Interviewer: The target is a DUF1579 domain-containing protein from Cyanophyceae: MVAQAAGHTFFIDAGDWAAEGSLCLPNQSQQKVSGRILVSWTSDDWFTMAAKFIFPDQLEPQSPLTLQYRGKLAYGESHYTLVLQHSQWGRVEGVGWVGEKSITKRFWVLGDPAKRGGTETYWQLNPNQYAMTIVYTAGTKNLSLMEATLTRRTP

The starting design is a 66-residue minibinder: DFEELLENLRALAEERGVSFDDIWDAILAFFLQEPDSLDMSPAELFSAFERYVAENGSVDVASDFN

Predicted structure:
Amino acid sequence: MVAQAAGHTFFIDAGDWAAEGSLCLPNQSQQKVSGRILVSWTSDDWFTMAAKFIFPDQLEPQSPLTLQYRGKLAYGESHYTLVLQHSQWGRVEGVGWVGEKSITKRFWVLGDPAKRGGTETYWQLNPNQYAMTIVYTAGTKNLSLMEATLTRRTP
Amino acid sequence: DFEELLENLRALAEERGVSFDDIWDAILAFFLQEPDSLDMSPAELFSAFERYVAENGSVDVASDFN
């Protein structure tokens, strides 16, 4: 059984996704986040994607948060591995799990004394929308929470 | 739309003698570097990428993937 058939996740479904949501920092008000995610399956069971996020409520101009990663979900399996280049954290690795209605992933910065990492979850709301949460951590400390709705962009 | 973008990328890959995997990685890197990319339609993104490739004589975009 192909694991892709069990998941209704955005990285299994190639697409151009708009992200809208919020970023929460400890002891601070929420900030708006807007973004875009491009993803496609390539020649094998590999997928690659790029994500770009901006924070329009910030008064000072800031570089976008960017993520570029490649992952592999082997035929017949429900778990995957990935590597990621994160604009602020550098090289990141992770593992994920495709459930019946959701995907989760754990990720971490390689060789990082601060033990930065986190988790992501995606829950399919319908074929064109996902609810996403990302928690960034350093060891046992929460750094931020991003919550967003991902909507497939139409032509 | 997105499917048209993929079709255009396949054609460009054939023209430049590279794999789809390579051209996809390249446009993703371009997307991340391009300041206005969040607001571009798929067609606009492809046109900007195609111009970049023509001006640089290569599909390679500086990224950690390459």

Where does it sit?

Designer: Across the target's strands. Binder W24, L28, F31 and L32, on helix 2, cover a patch around target L38, T48, A50 and K52. The following loop meets target R36, and the tail reaches target Q68 to R70. All structures and outcomes here come from computation, not experiment.

Interviewer: Does the L28R/L38F/L45A variant retain less affinity than the start?

Designer: Yes, far less is predicted, and no reliable pose emerges. Arginine may put an unpaired charge against target L38 and A50, though the edits cannot be separated.

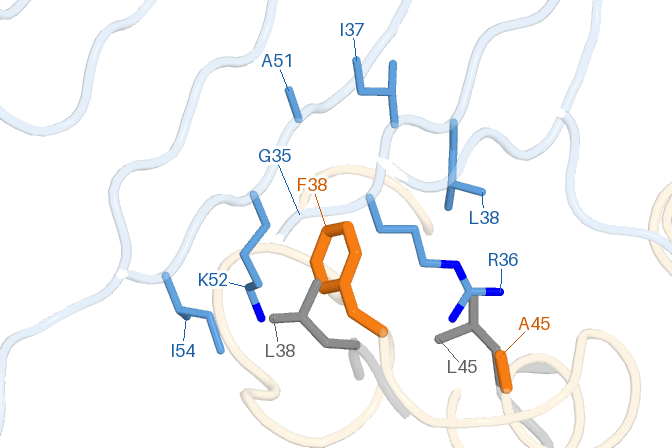
L38F/L45A overlaid on the earlier pose near target R36, L38 and K52, with old side chains gray, new ones orange and target residues blue. In every panel, a dashed line is a polar contact in that particular model; the text follows the consensus of the predictions, so the two can differ.

Interviewer: Describe the change in predicted affinity from L38Y/L45Y/F65L.

Designer: Predicted affinity falls. Binder Y38 adds a hydrogen bond to target G35's backbone and Y45 meets target L38, but the tail leucine misses target R70, and binder F31 leaves target A50.

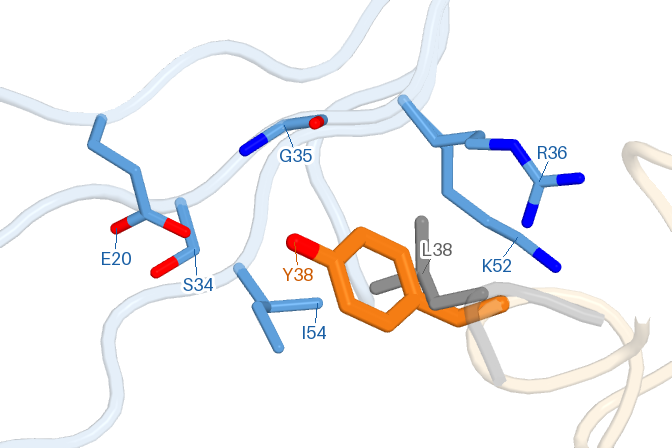
L38Y beside target G35, R36 and K52.

Interviewer: What would you expect L28W/L45F/F65Y to do to binding?

Designer: Probably weaken it greatly. The binder cannot be placed with confidence. Each side chain grows, so crowding is plausible, perhaps where binder L28 fits against target T48 and A50.

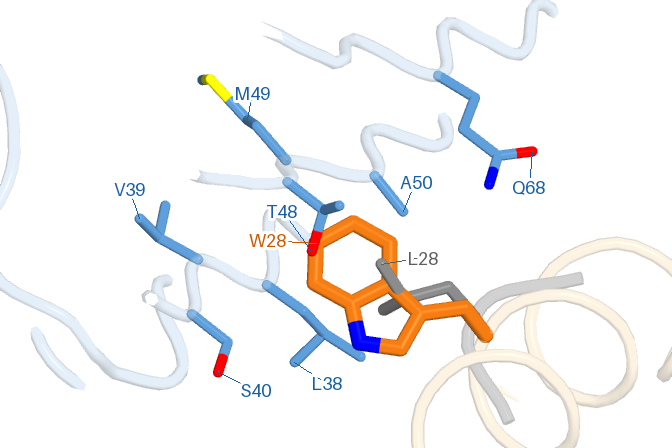
L28W among target L38, T48 and A50.

Interviewer: Suppose D1N/L28M/M40F were present. Would this be a poorer binder?

Designer: Yes, a poorer one is predicted. Binder N1 and F40 keep their predecessors' contacts, but flexible M28 holds only target A50, giving up L38, T48 and M49. Helix 2 also loses hydrogen bonds to target S43 and T48.

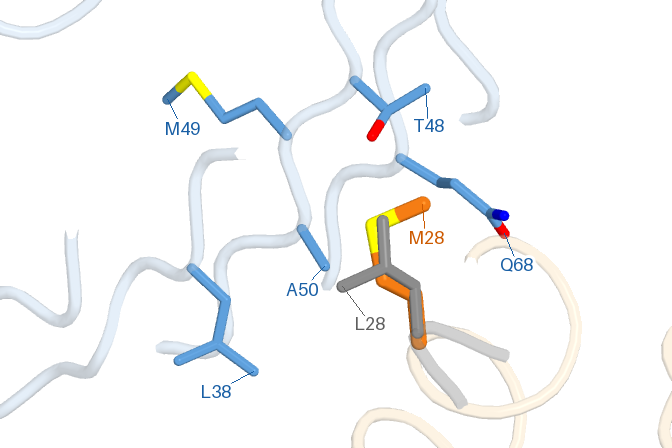
L28M near target T48, M49 and A50.

Interviewer: What is the expected outcome of F20Y/F31Y/F65Y?

Designer: Probably diminished binding. The tyrosines add hydrogen bonds to target S40 and the backbones of target R36, Q68 and R70, while binder D21 loses its bond to target S43's backbone. The new bonds may not repay the cost of taking hydroxyls out of water.

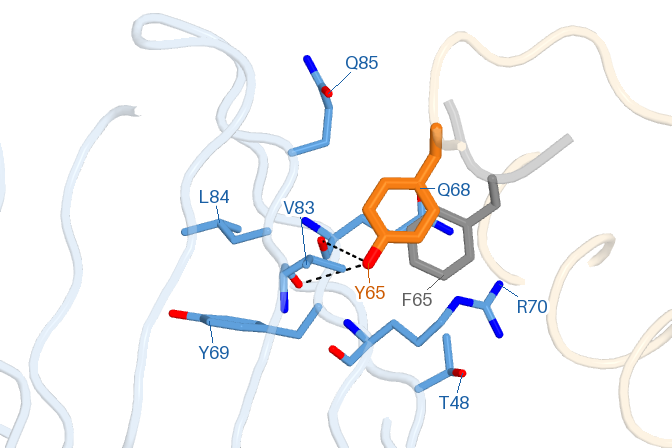
F65Y beside target Q68, R70 and Q85.

Interviewer: Does F2Y/S41G/F65L retain less affinity than the incumbent, still the starting design?

Designer: Yes, it is predicted to retain less. Binder Y2, on helix 1, bonds to target V39's backbone, but L65 finds no lasting contact, and helix 2 loses hydrogen bonds to target S43 and T48.

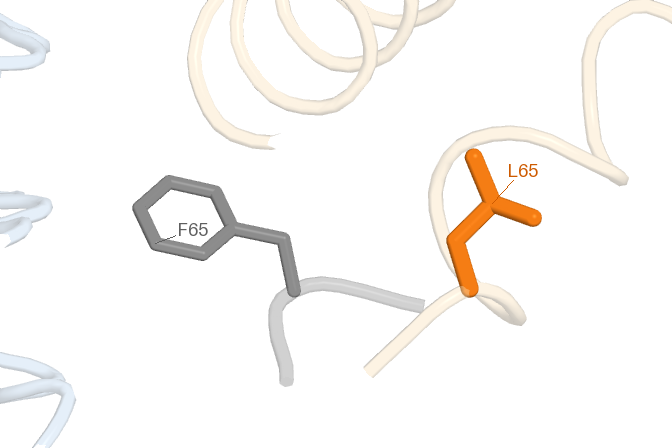
F65L with the old binder overlaid on the new pose and no target residue near enough to draw.

Interviewer: How does predicted affinity change with F2R/W24H/L28W?

Designer: Predicted affinity falls sharply. Binder R2 loses target D16, H24 shifts toward target T42, and D21 lets go of target T42 and S43. Bulky W28 still reaches target A50 but may displace the helix.

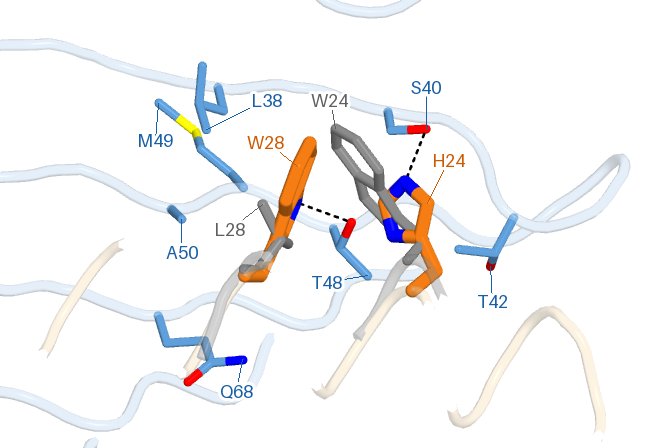
W24H/L28W near target S40, T42 and T48.

Interviewer: What might F2Y/S63K/F65V do to binding, if anything?

Designer: Probably weaken it, by prediction. Binder Y2 again bonds to target V39, but K63 and V65 have no stable partners and D64 leaves target Q85. Valine seems too short to replace the tail's ring.

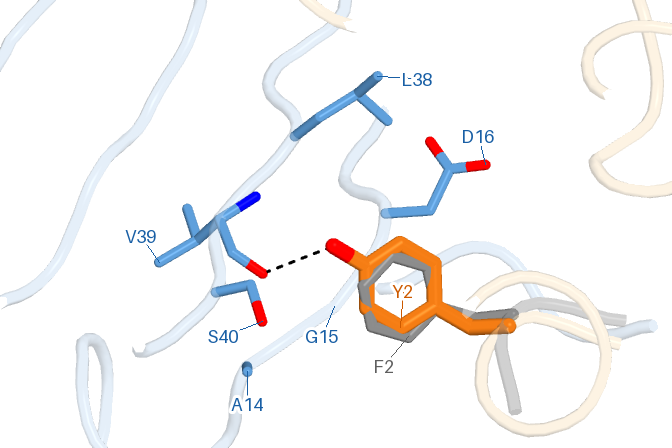
F2Y beside target A14, D16 and V39.

Interviewer: Would F31I/L32I/L38K make a poorer binder?

Designer: Yes, a much poorer one is predicted, with no dependable pose. The original side chains pack around target A50 and K52. Isoleucines may fit poorly there, and lysine brings positive charge toward target R36 and K52.

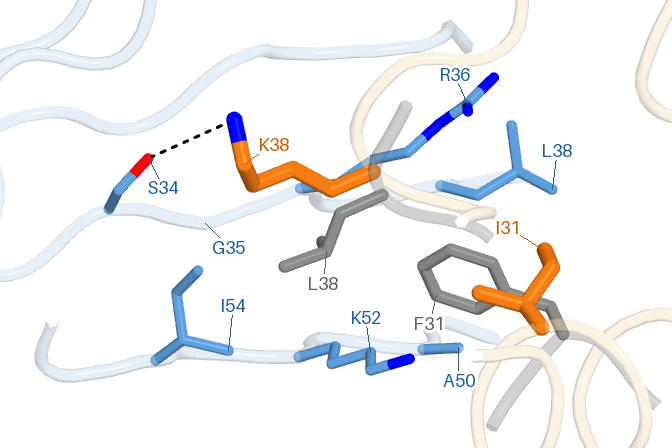
F31I/L38K near target R36, A50 and K52.

Interviewer: What outcome is expected from D21Q/S37M/L45A?

Designer: Probably greatly diminished binding, and the placement is uncertain. In the incumbent, binder D21 hydrogen-bonds to target S43, and binder S37 to target K52. Longer replacements may disrupt those short polar links.

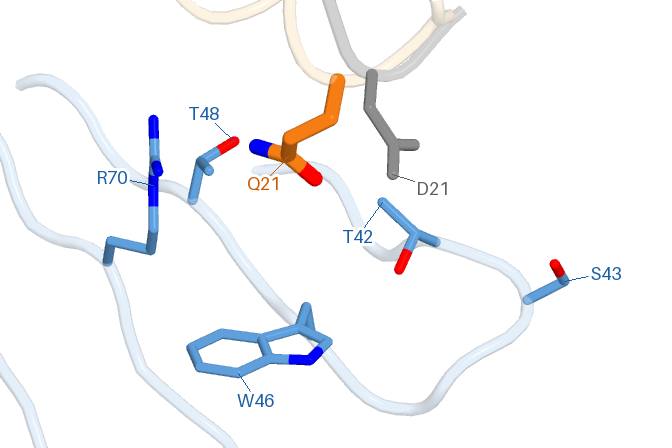
D21Q beside target T42 and S43.

Interviewer: Does L32D/E34Y/S37E retain less affinity than the incumbent?

Designer: Yes, far less is predicted, without a trustworthy pose. Binder L32 rests against target A50, T66 and Q68, where burying aspartate could be costly despite target K52 nearby.

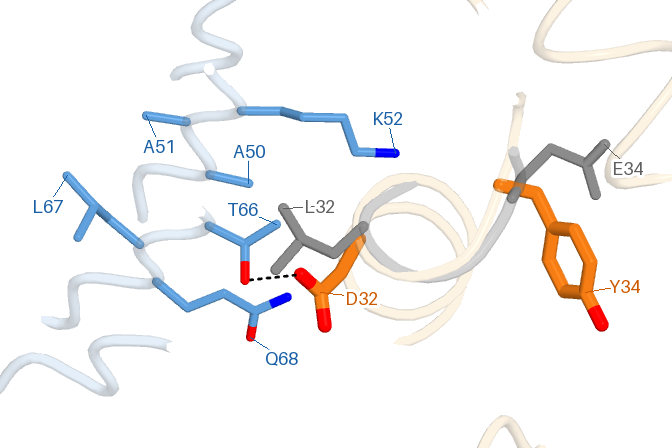
L32D/E34Y near target K52, T66 and Q68.

Interviewer: Describe the change in predicted affinity from W24L/L38V/P42D.

Designer: Predicted affinity rises, and this becomes the incumbent. Binder L24 keeps packing against target S40 and T48, though tryptophan's hydrogen bond goes. Binder V38 keeps target G35, R36 and K52. On helix 3, D42 forms a salt bridge with target R36, which may outweigh repulsion from target D16, but no edit is isolated.

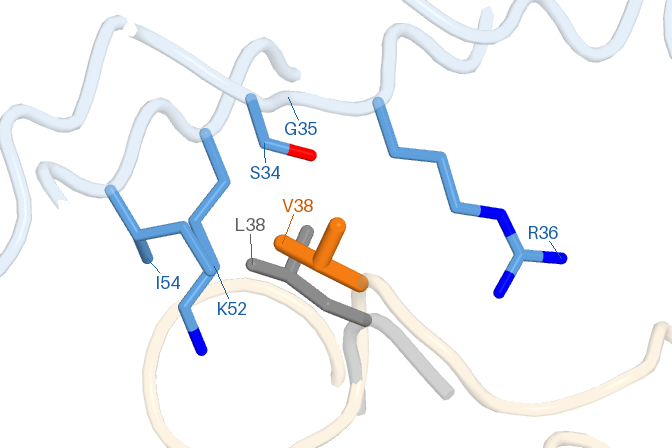
L38V beside target G35, R36 and K52.

Interviewer: What would you expect from adding R16Y/Y52W/N66D?

Designer: Probably no real change in binding, so the incumbent stays. Binder positions 16 and 52 lack lasting target contacts either way, and position 66 merely stops grazing target R91.

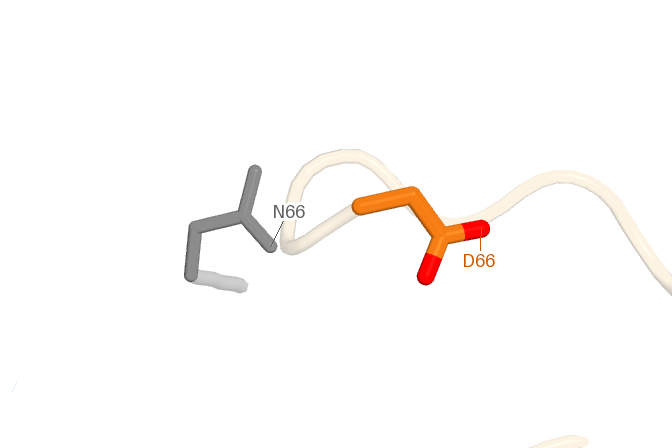
N66D with the old binder overlaid on the new pose and no target residue within drawing range.

Interviewer: Suppose F31Y/L32Y/E34I were present. Would the binder be poorer?

Designer: Yes, far poorer in prediction, with no convincing pose. Larger, more polar side chains at binder 31 and 32 may not fit around target A50.

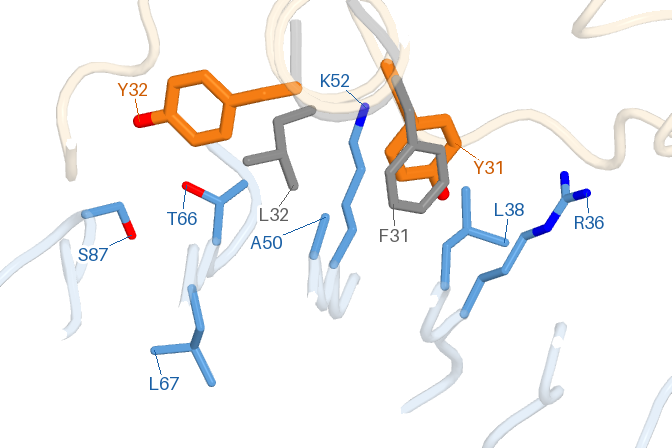
F31Y/L32Y overlaid on the earlier pose near target A50, K52 and T66.

Interviewer: What is the expected outcome of F20Y/I27L/D64G?

Designer: Probably improved binding, and these edits join the incumbent. The contacts at the edited positions do not explain it: binder Y20 only grazes target S40 and W41, L27 has no regular partner, and G64 loosens contact with target Q85.

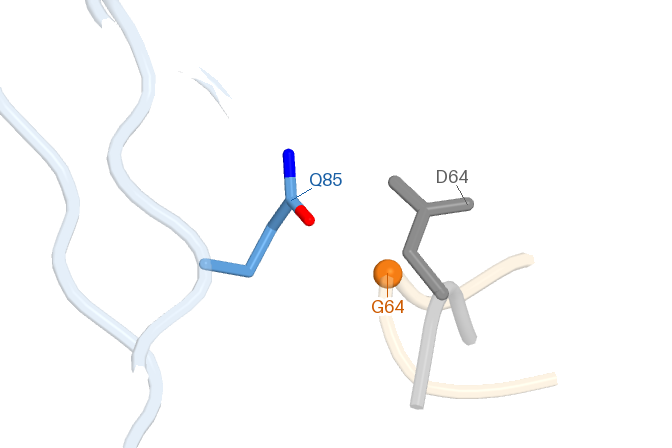
D64G beside target Q85.

Interviewer: Does L24I/S41N/F65L retain less affinity than that incumbent?

Designer: Yes, much less is predicted. Binder F65 now spans target Q68 to R70 and V83 to Q85, whereas leucine keeps only Q68 and R70. Binder I24 just brushes target S40 and T48, perhaps because it branches nearer the backbone than leucine.

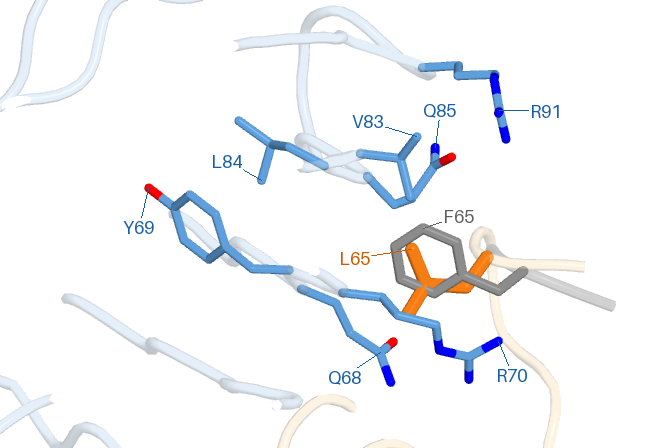
F65L near target Q68, R70 and Q85.

Interviewer: How does predicted affinity respond to L6S/A29L/F65V?

Designer: Predicted affinity falls steeply. Binder V65 loses all the ring's packing, a plausible cause, although S6 could also unsettle helix 1. Binder position 29 only skims target Q68 either way.

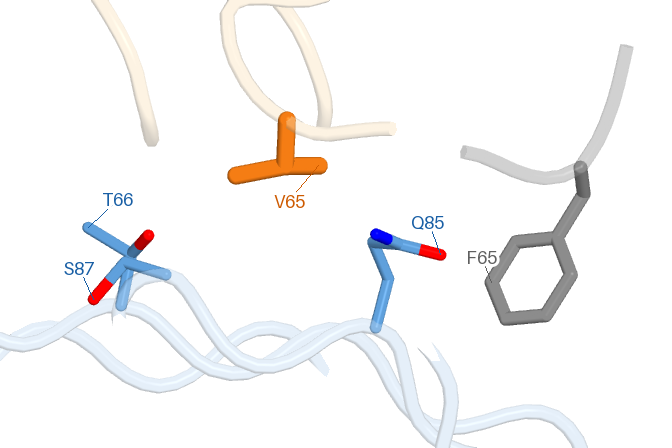
F65V with the old binder overlaid on the new pose near target T66, Q85 and S87.

Interviewer: Which design comes out best?

Designer: The one carrying F20Y/W24L/I27L/L38V/P42D/D64G, which has a confidently modelled interface and is predicted to bind better than the start: DFEELLENLRALAEERGVSYDDILDALLAFFLQEPDSVDMSDAELFSAFERYVAENGSVDVASGFN

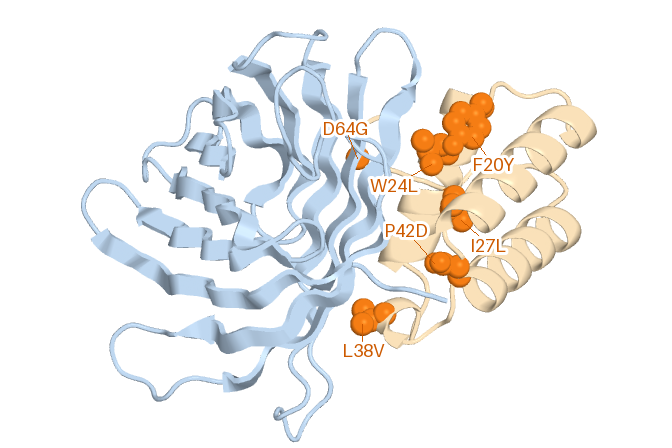
The final complex, with the target pale blue, the binder pale orange and side chains changed from the start as orange spheres.

Interviewer: What does this target want from a binder?

Designer: Every trial combines edits, so individual preferences are inferences. The predictions favor a nonpolar face on helix 2, with binder L24, L28, F31 and L32 over the patch around target L38, T48 and A50. Aromatic rings flank it: binder F2 against target A14 to D16, and binder F65 across target Q68 to R70 and V83 to Q85.

They also favor compact valine at binder 38 and short polar side chains with defined partners: binder D21 with target S43, D25 with target R70, S37 with target K52, and D42 with target R36.

Avoid charge or extra bulk at binder 28, 31, 32 and 38, and leucine, valine or tyrosine at 65. Added hydrogen bonds repeatedly appear in designs predicted to bind worse, so preserve the packing first.